The target is a copper-binding protein from Burkholderiaceae: MKQIIIALVCLLSSYAIANPEWVNGEIVRIDPSRDRIVLKHEYIASIRMHAMTMPFGTSKDLNLDAYRPGDKVRFQIKVVDGTLDIAAIEKLK

Our starting binder is a nanobody: QLQLVESGGGLVQAGGSMRLSCAASRNVYPYLVGWHRQAPGKQRELVAKILAGLIEYADSVKGRFTISRDNTKNTVYLQMNSLKVEDTAVYYCAATSTSDNTKYWGQGTQVTVSS

Predicted starting complex, target first:
Amino acid sequence: MKQIIIALVCLLSSYAIANPEWVNGEIVRIDPSRDRIVLKHEYIASIRMHAMTMPFGTSKDLNLDAYRPGDKVRFQIKVVDGTLDIAAIEKLK
Amino acid sequence: QLQLVESGGGLVQAGGSMRLSCAASRNVYPYLVGWHRQAPGKQRELVAKILAGLIEYADSVKGRFTISRDNTKNTVYLQMNSLKVEDTAVYYCAATSTSDNTKYWGQGTQVTVSS
């Protein structure tokens, strides 16, 4: 009886874990001197942002040397102090 | 460079309504745009902000104030209802550019709520 209740609570906790949002896009420009990347991106559901081309903030932790304008990518965003930063980025095949 | 011009302030009786406008010199859809206010002798405080489809309010104005954006006019609005004397302040529009994190401020518009 108690172990069944505990297992149900653990399952509910697992369902409460949000899946991270990945957004598809294409690199338009990489601007390392301004710590920015310009992406043509698809709809971003987490902030209800329409598809558009805009800059995103980058950090030194991203290995952007592996990327080139024209690369098809998927990425995650983070909102930091009123800016949109890249939290993660990967090439698409 | 982004220019912001506030308008719509003035004198209003408590319980009344007023709409502020923040006209921008270019499209501000991807910018974080906020309304701030500063009462005499107090620090400037955030009142409301909008980023794309996300909107947030200060607790003191929730349910009374509404921020909105008209992208065809490059304008952000603050609709203020059920105004209280404590809402008396200079209201400032601010926008943070995603291109370089530069924050732009308007000149402010005075709102005075009389009892």

The site combines strands, carrying the target's Arg36, Met52, Met54 and Leu84, with loops around its Ile47, Met49 and Gly82. At the start, the nanobody's first binding loop, CDR1, lies against the methionines, CDR2 runs beside target Ile47, and CDR3 reaches target Arg36. Numbering is sequential along each chain and follows no antibody scheme. Every structure and change in binding here is a computed prediction, not a measurement. Each round is compared with the baseline, the best design so far.

Round one changes lysine 103 to leucine in CDR3, and is predicted to be neutral. Neither side chain holds a steady contact with the target. The pose shifts, and CDR2 loses contacts with target Val79 and Arg48 at no apparent cost. We keep the lysine.

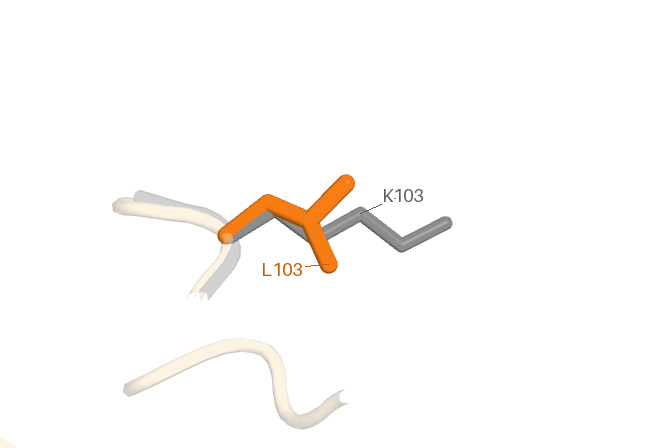
Lysine 103 (gray) to leucine (orange), with the old binder laid onto the new pose and no target residue, otherwise blue, near enough to draw. Each close-up shows one of several predicted models, with close polar atoms joined by dashes; the discussion ignores those that don't recur across predictions.

In round two, threonine 98 to leucine scores below the baseline. This CDR3 threonine rests on target Met54 while its backbone hydrogen-bonds to Arg36. With leucine the binder has no reliable placement, so we can only suspect that the larger side chain fits poorly.

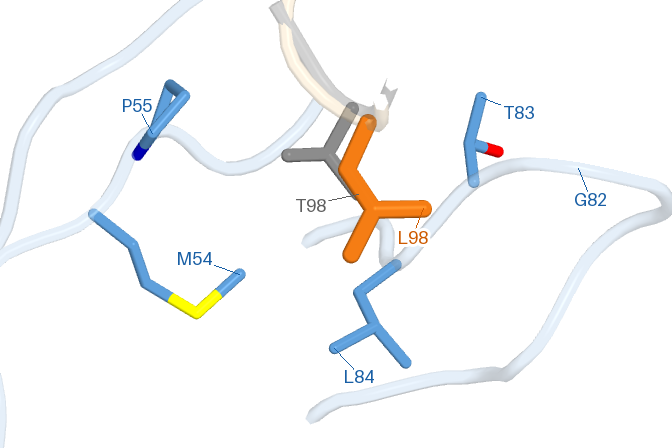
Threonine 98 to leucine, beside target Met54, Pro55 and Leu84.

Round three, threonine 96 to valine, is favored by the calculation. The threonine, in CDR3, only grazes target Gly82 and Thr83, whereas valine settles against Gly82. Trading a hydroxyl for a methyl probably suits this close approach, although binder Gly53 loses its hydrogen bond to target Arg48. Val96 joins the baseline.

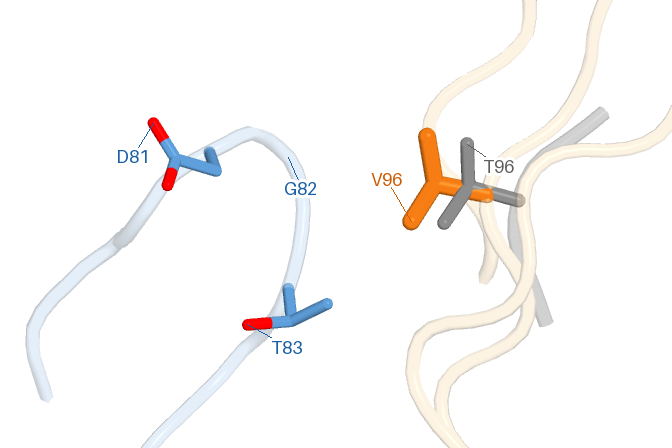
Threonine 96 to valine, with target Asp81, Gly82 and Thr83.

Round four takes alanine 52 to glycine in CDR2, and predicted binding is weaker. Alanine sits against target Met49, while glycine hardly reaches that loop, and contacts rearrange elsewhere. Removing the methyl may both cost packing and loosen the backbone.

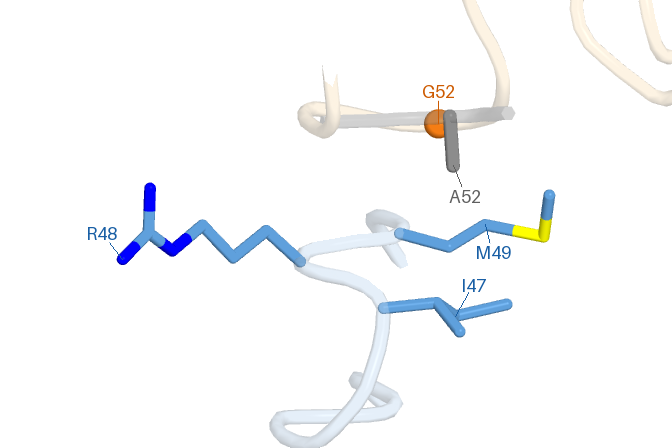
Alanine 52 to glycine, with target Ile47, Arg48 and Met49.

Round five pairs alanine 52 to aspartate with serine 99 to tyrosine, and is predicted to be strongly deleterious. In the baseline, the alanine touches target Met49 and the serine's backbone bonds to target Arg36; the variant cannot be placed with confidence. A charge beside methionine or a bulky ring in CDR3 could be responsible, but we cannot separate them.

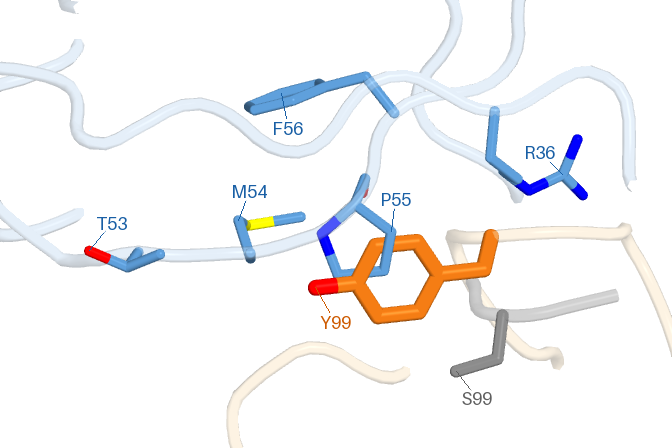
Serine 99 to tyrosine, laid onto the earlier pose near target Arg36, Met54 and Phe56.

In round six, serine 97 to threonine and threonine 102 to arginine together score above the baseline. Their own contacts don't explain it: before and after, position 97 just brushes target Thr83 and position 102 has no steady partner. Nearby in CDR3, Thr98 moves from target Met54 to Phe56 and gains a hydrogen bond to the Leu84 backbone, while Asn101 loses its bond to target Arg36. The loop may be settling differently. Both mutations carry forward.

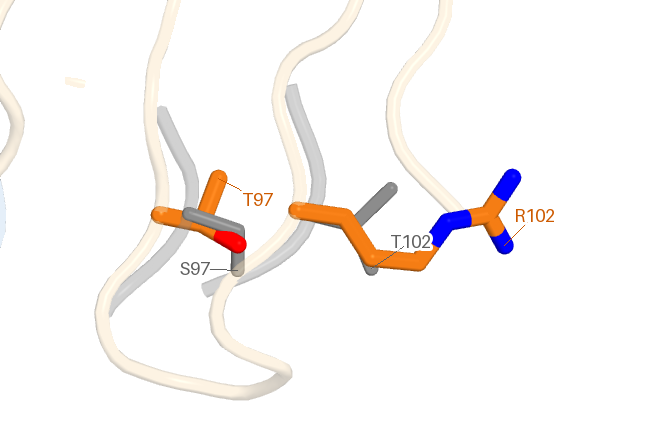
Serine 97 to threonine and threonine 102 to arginine, with no target residue near enough to draw.

Round seven turns proline 30 to leucine, and predicted binding is much weaker. This CDR1 proline lies against target Met52 and Met54, and the variant yields no trustworthy complex. Leucine is hydrophobic too, so what goes missing may be proline's compact shape or its restraint on the backbone.

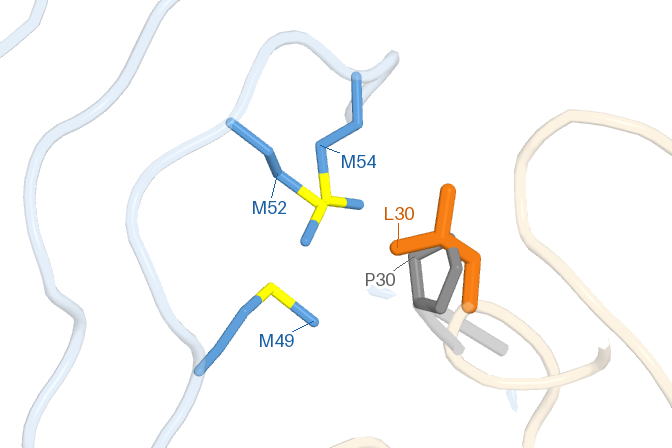
Proline 30 to leucine, with target Met49, Met52 and Met54.

Round eight, tyrosine 29 to asparagine, is predicted to be beneficial. The tyrosine covers target Met49, His50 and Met52 and bonds to the His50 backbone, yet asparagine makes no lasting contact. The pose shifts: binder Pro30 and Val96 lose their packing, while binder Tyr31 gains target Met49 and Met54 and a hydrogen bond to the Leu84 backbone. Removing one CDR1 ring seems to let another find a better seat. This becomes our baseline.

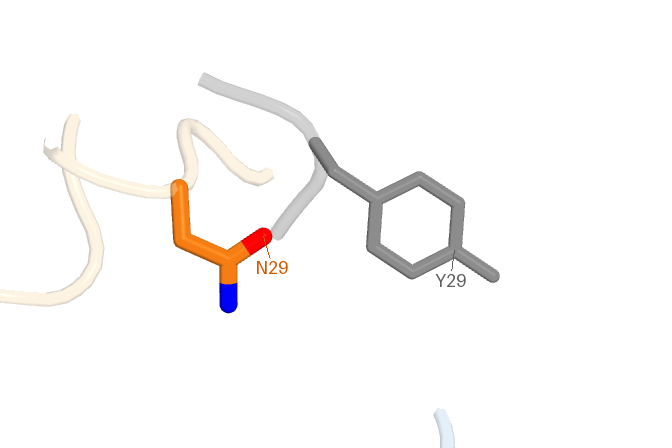
Tyrosine 29 to asparagine, with the old binder laid onto the new pose and no target residue in range.

Round nine changes tyrosine 31 to threonine and scores about level with the baseline. Threonine keeps target Met49 and Met54 but gives up Thr83 and Leu84, including the hydrogen bond. New packing by binder Leu51, Val96 and Asn101 may compensate. The tyrosine stays.

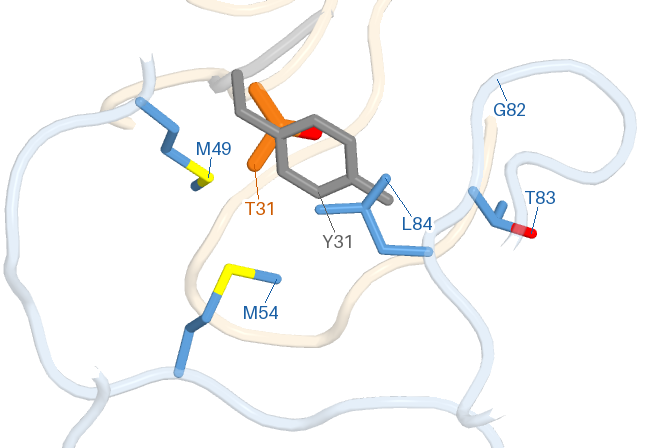
Tyrosine 31 to threonine, with target Met49, Met54 and Leu84.

In round ten, glycine 53 to valine is disfavored by the calculation. This CDR2 glycine makes a backbone-to-backbone hydrogen bond with target Ile47. Valine leans on target Arg48 instead, and its neighbors Ala52 and Leu54 lose packing. A side chain here probably keeps the two backbones apart.

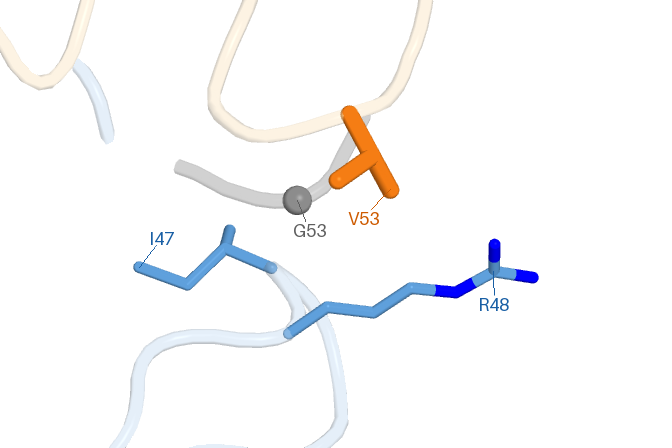
Glycine 53 to valine, with target Ile47 and Arg48.

Round eleven combines leucine 32 to asparagine with aspartate 100 to methionine, and scores far below the baseline. The CDR1 leucine had rested on target Gly82, and the CDR3 aspartate's backbone had bonded to target Arg36. No dependable pose emerges. Lost hydrophobic packing and a disturbed CDR3 are both plausible causes.

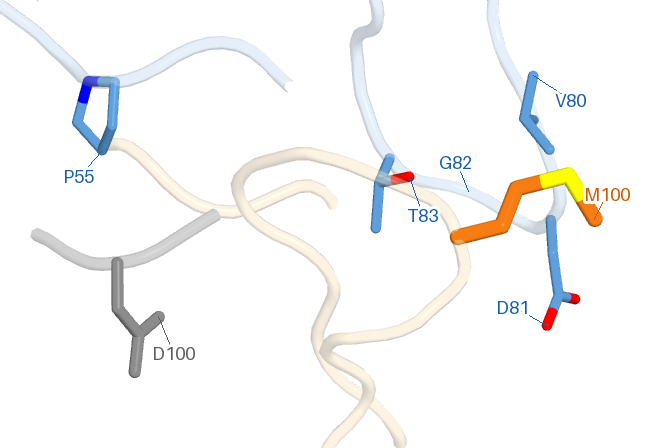
Aspartate 100 to methionine, laid onto the earlier pose near target Pro55, Asp81 and Thr83.

Round twelve, alanine 52 to arginine with lysine 103 to serine, is predicted to be very harmful. In the baseline, the alanine nestles against target Ile47 and Met49, and the lysine now forms a salt bridge with target Asp81. The variant's placement is uncertain. Crowding in CDR2, loss of the charge pair, or both could explain the drop.

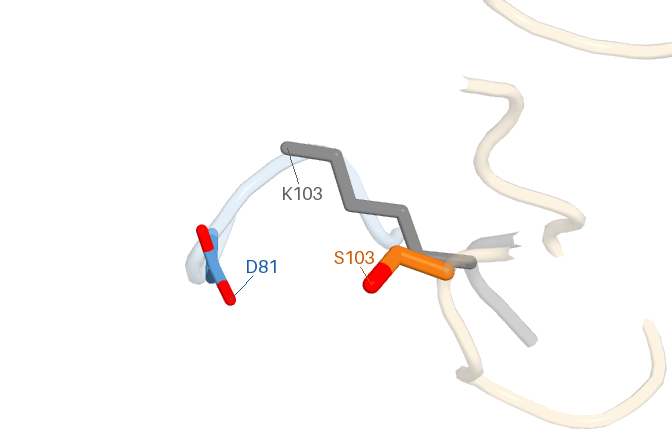
Lysine 103 to serine, laid onto the earlier pose beside target Asp81.

With asparagine 101 to threonine in round thirteen, predicted binding is far weaker. The asparagine touches target Arg36 and Pro55, bonds to Arg36 through its backbone, and bonds to the target's Leu84 backbone. Threonine still reaches Pro55 and Arg36, but the Leu84 bond disappears, as does binder Asp100's bond to Arg36. The longer amide side chain appears to anchor this part of CDR3.

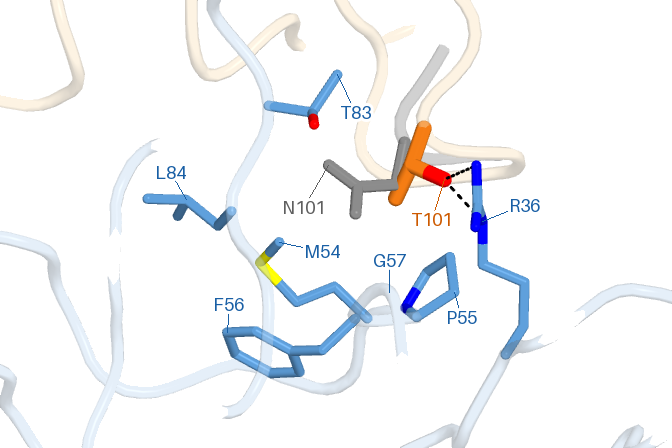
Asparagine 101 to threonine, with target Arg36, Pro55 and Leu84.

Round fourteen shortens leucine 51 to valine in CDR2, and is predicted to be deleterious. Leucine only skims target Ile47 and Val79, and valine skims Ile47 alone. The cost may be indirect: among other shifts, binder Tyr31 loses target Met54 and its bond to Leu84.

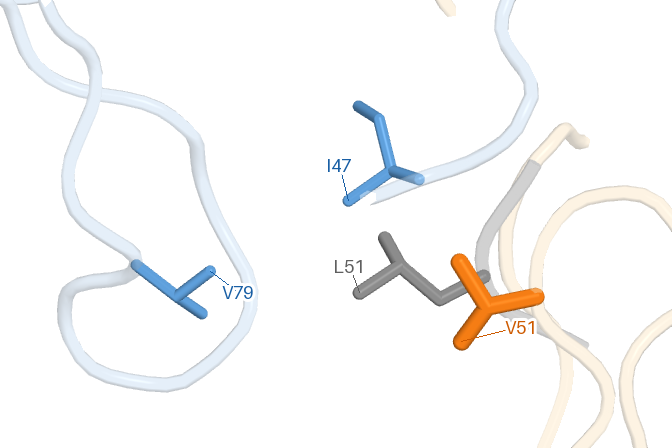
Leucine 51 to valine, with target Ile47 and Val79.

Round fifteen takes tyrosine 31 to phenylalanine, and predicted binding is stronger. The ring still lies against target Met49, Met54 and Leu84, without the hydrogen bond. Binder Leu51 gains target Val79, and binder Asn101 gains target Met54 and a bond to the Pro55 backbone. Together with the neutral threonine, this suggests that tyrosine's hydrogen bond is dispensable and methionine packing matters more. We keep Phe31.

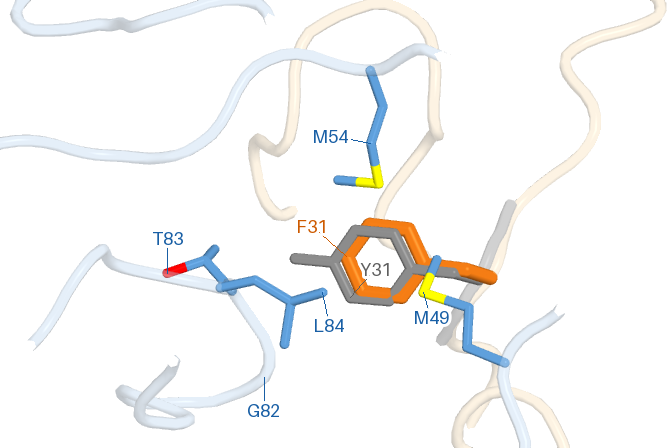
Tyrosine 31 to phenylalanine, with target Met49, Met54 and Leu84.

In round sixteen, alanine 52 to leucine scores below the baseline. Leucine touches the same target residues, Ile47 and Met49, but binder Gly53 and Leu54 lose their hold on Ile47, and Phe31 leaves target Met54. The extra bulk probably props the surfaces apart.

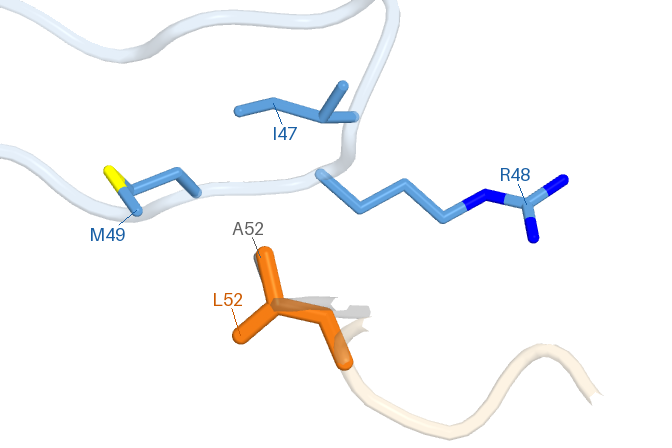
Alanine 52 to leucine, with target Ile47, Arg48 and Met49.

The best design is therefore the one from round fifteen, carrying Asn29, Phe31, Val96, Thr97 and Arg102. Its interface is modelled with confidence, and its predicted binding is far stronger than at the start.

Here is its sequence: QLQLVESGGGLVQAGGSMRLSCAASRNVNPFLVGWHRQAPGKQRELVAKILAGLIEYADSVKGRFTISRDNTKNTVYLQMNSLKVEDTAVYYCAAVTTSDNRKYWGQGTQVTVSS

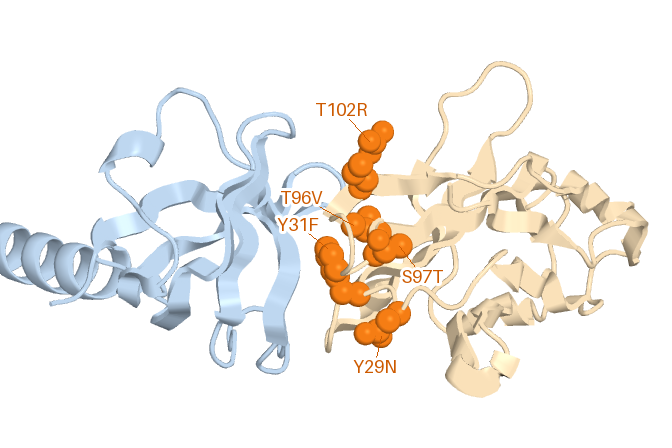
The final complex, with the target pale blue, the binder pale orange and the side chains changed from the start as orange spheres.

So what does this target want? The predictions favor a hydrophobic ring at binder position 31, against target Met49, Met54 and Leu84, with asparagine rather than tyrosine at 29. In CDR2 they favor a close fit to the target's Ile47 loop: leucine at 51, just a methyl at 52, and glycine at 53 for backbone pairing. In CDR3 they favor valine at 96, threonine at 98 and especially asparagine at 101, which bonds to the target's backbone. Binder Thr97 and Arg102 are supported only as a pair, and the salt bridge from Lys103 is never tested alone.

The predictions argue against growing or shrinking the binder's Ala52, putting bulk at 53 or 98, and replacing Pro30 or Asn101. Extra hydrophobic surface seems to help only where the loops can still lie close to the target.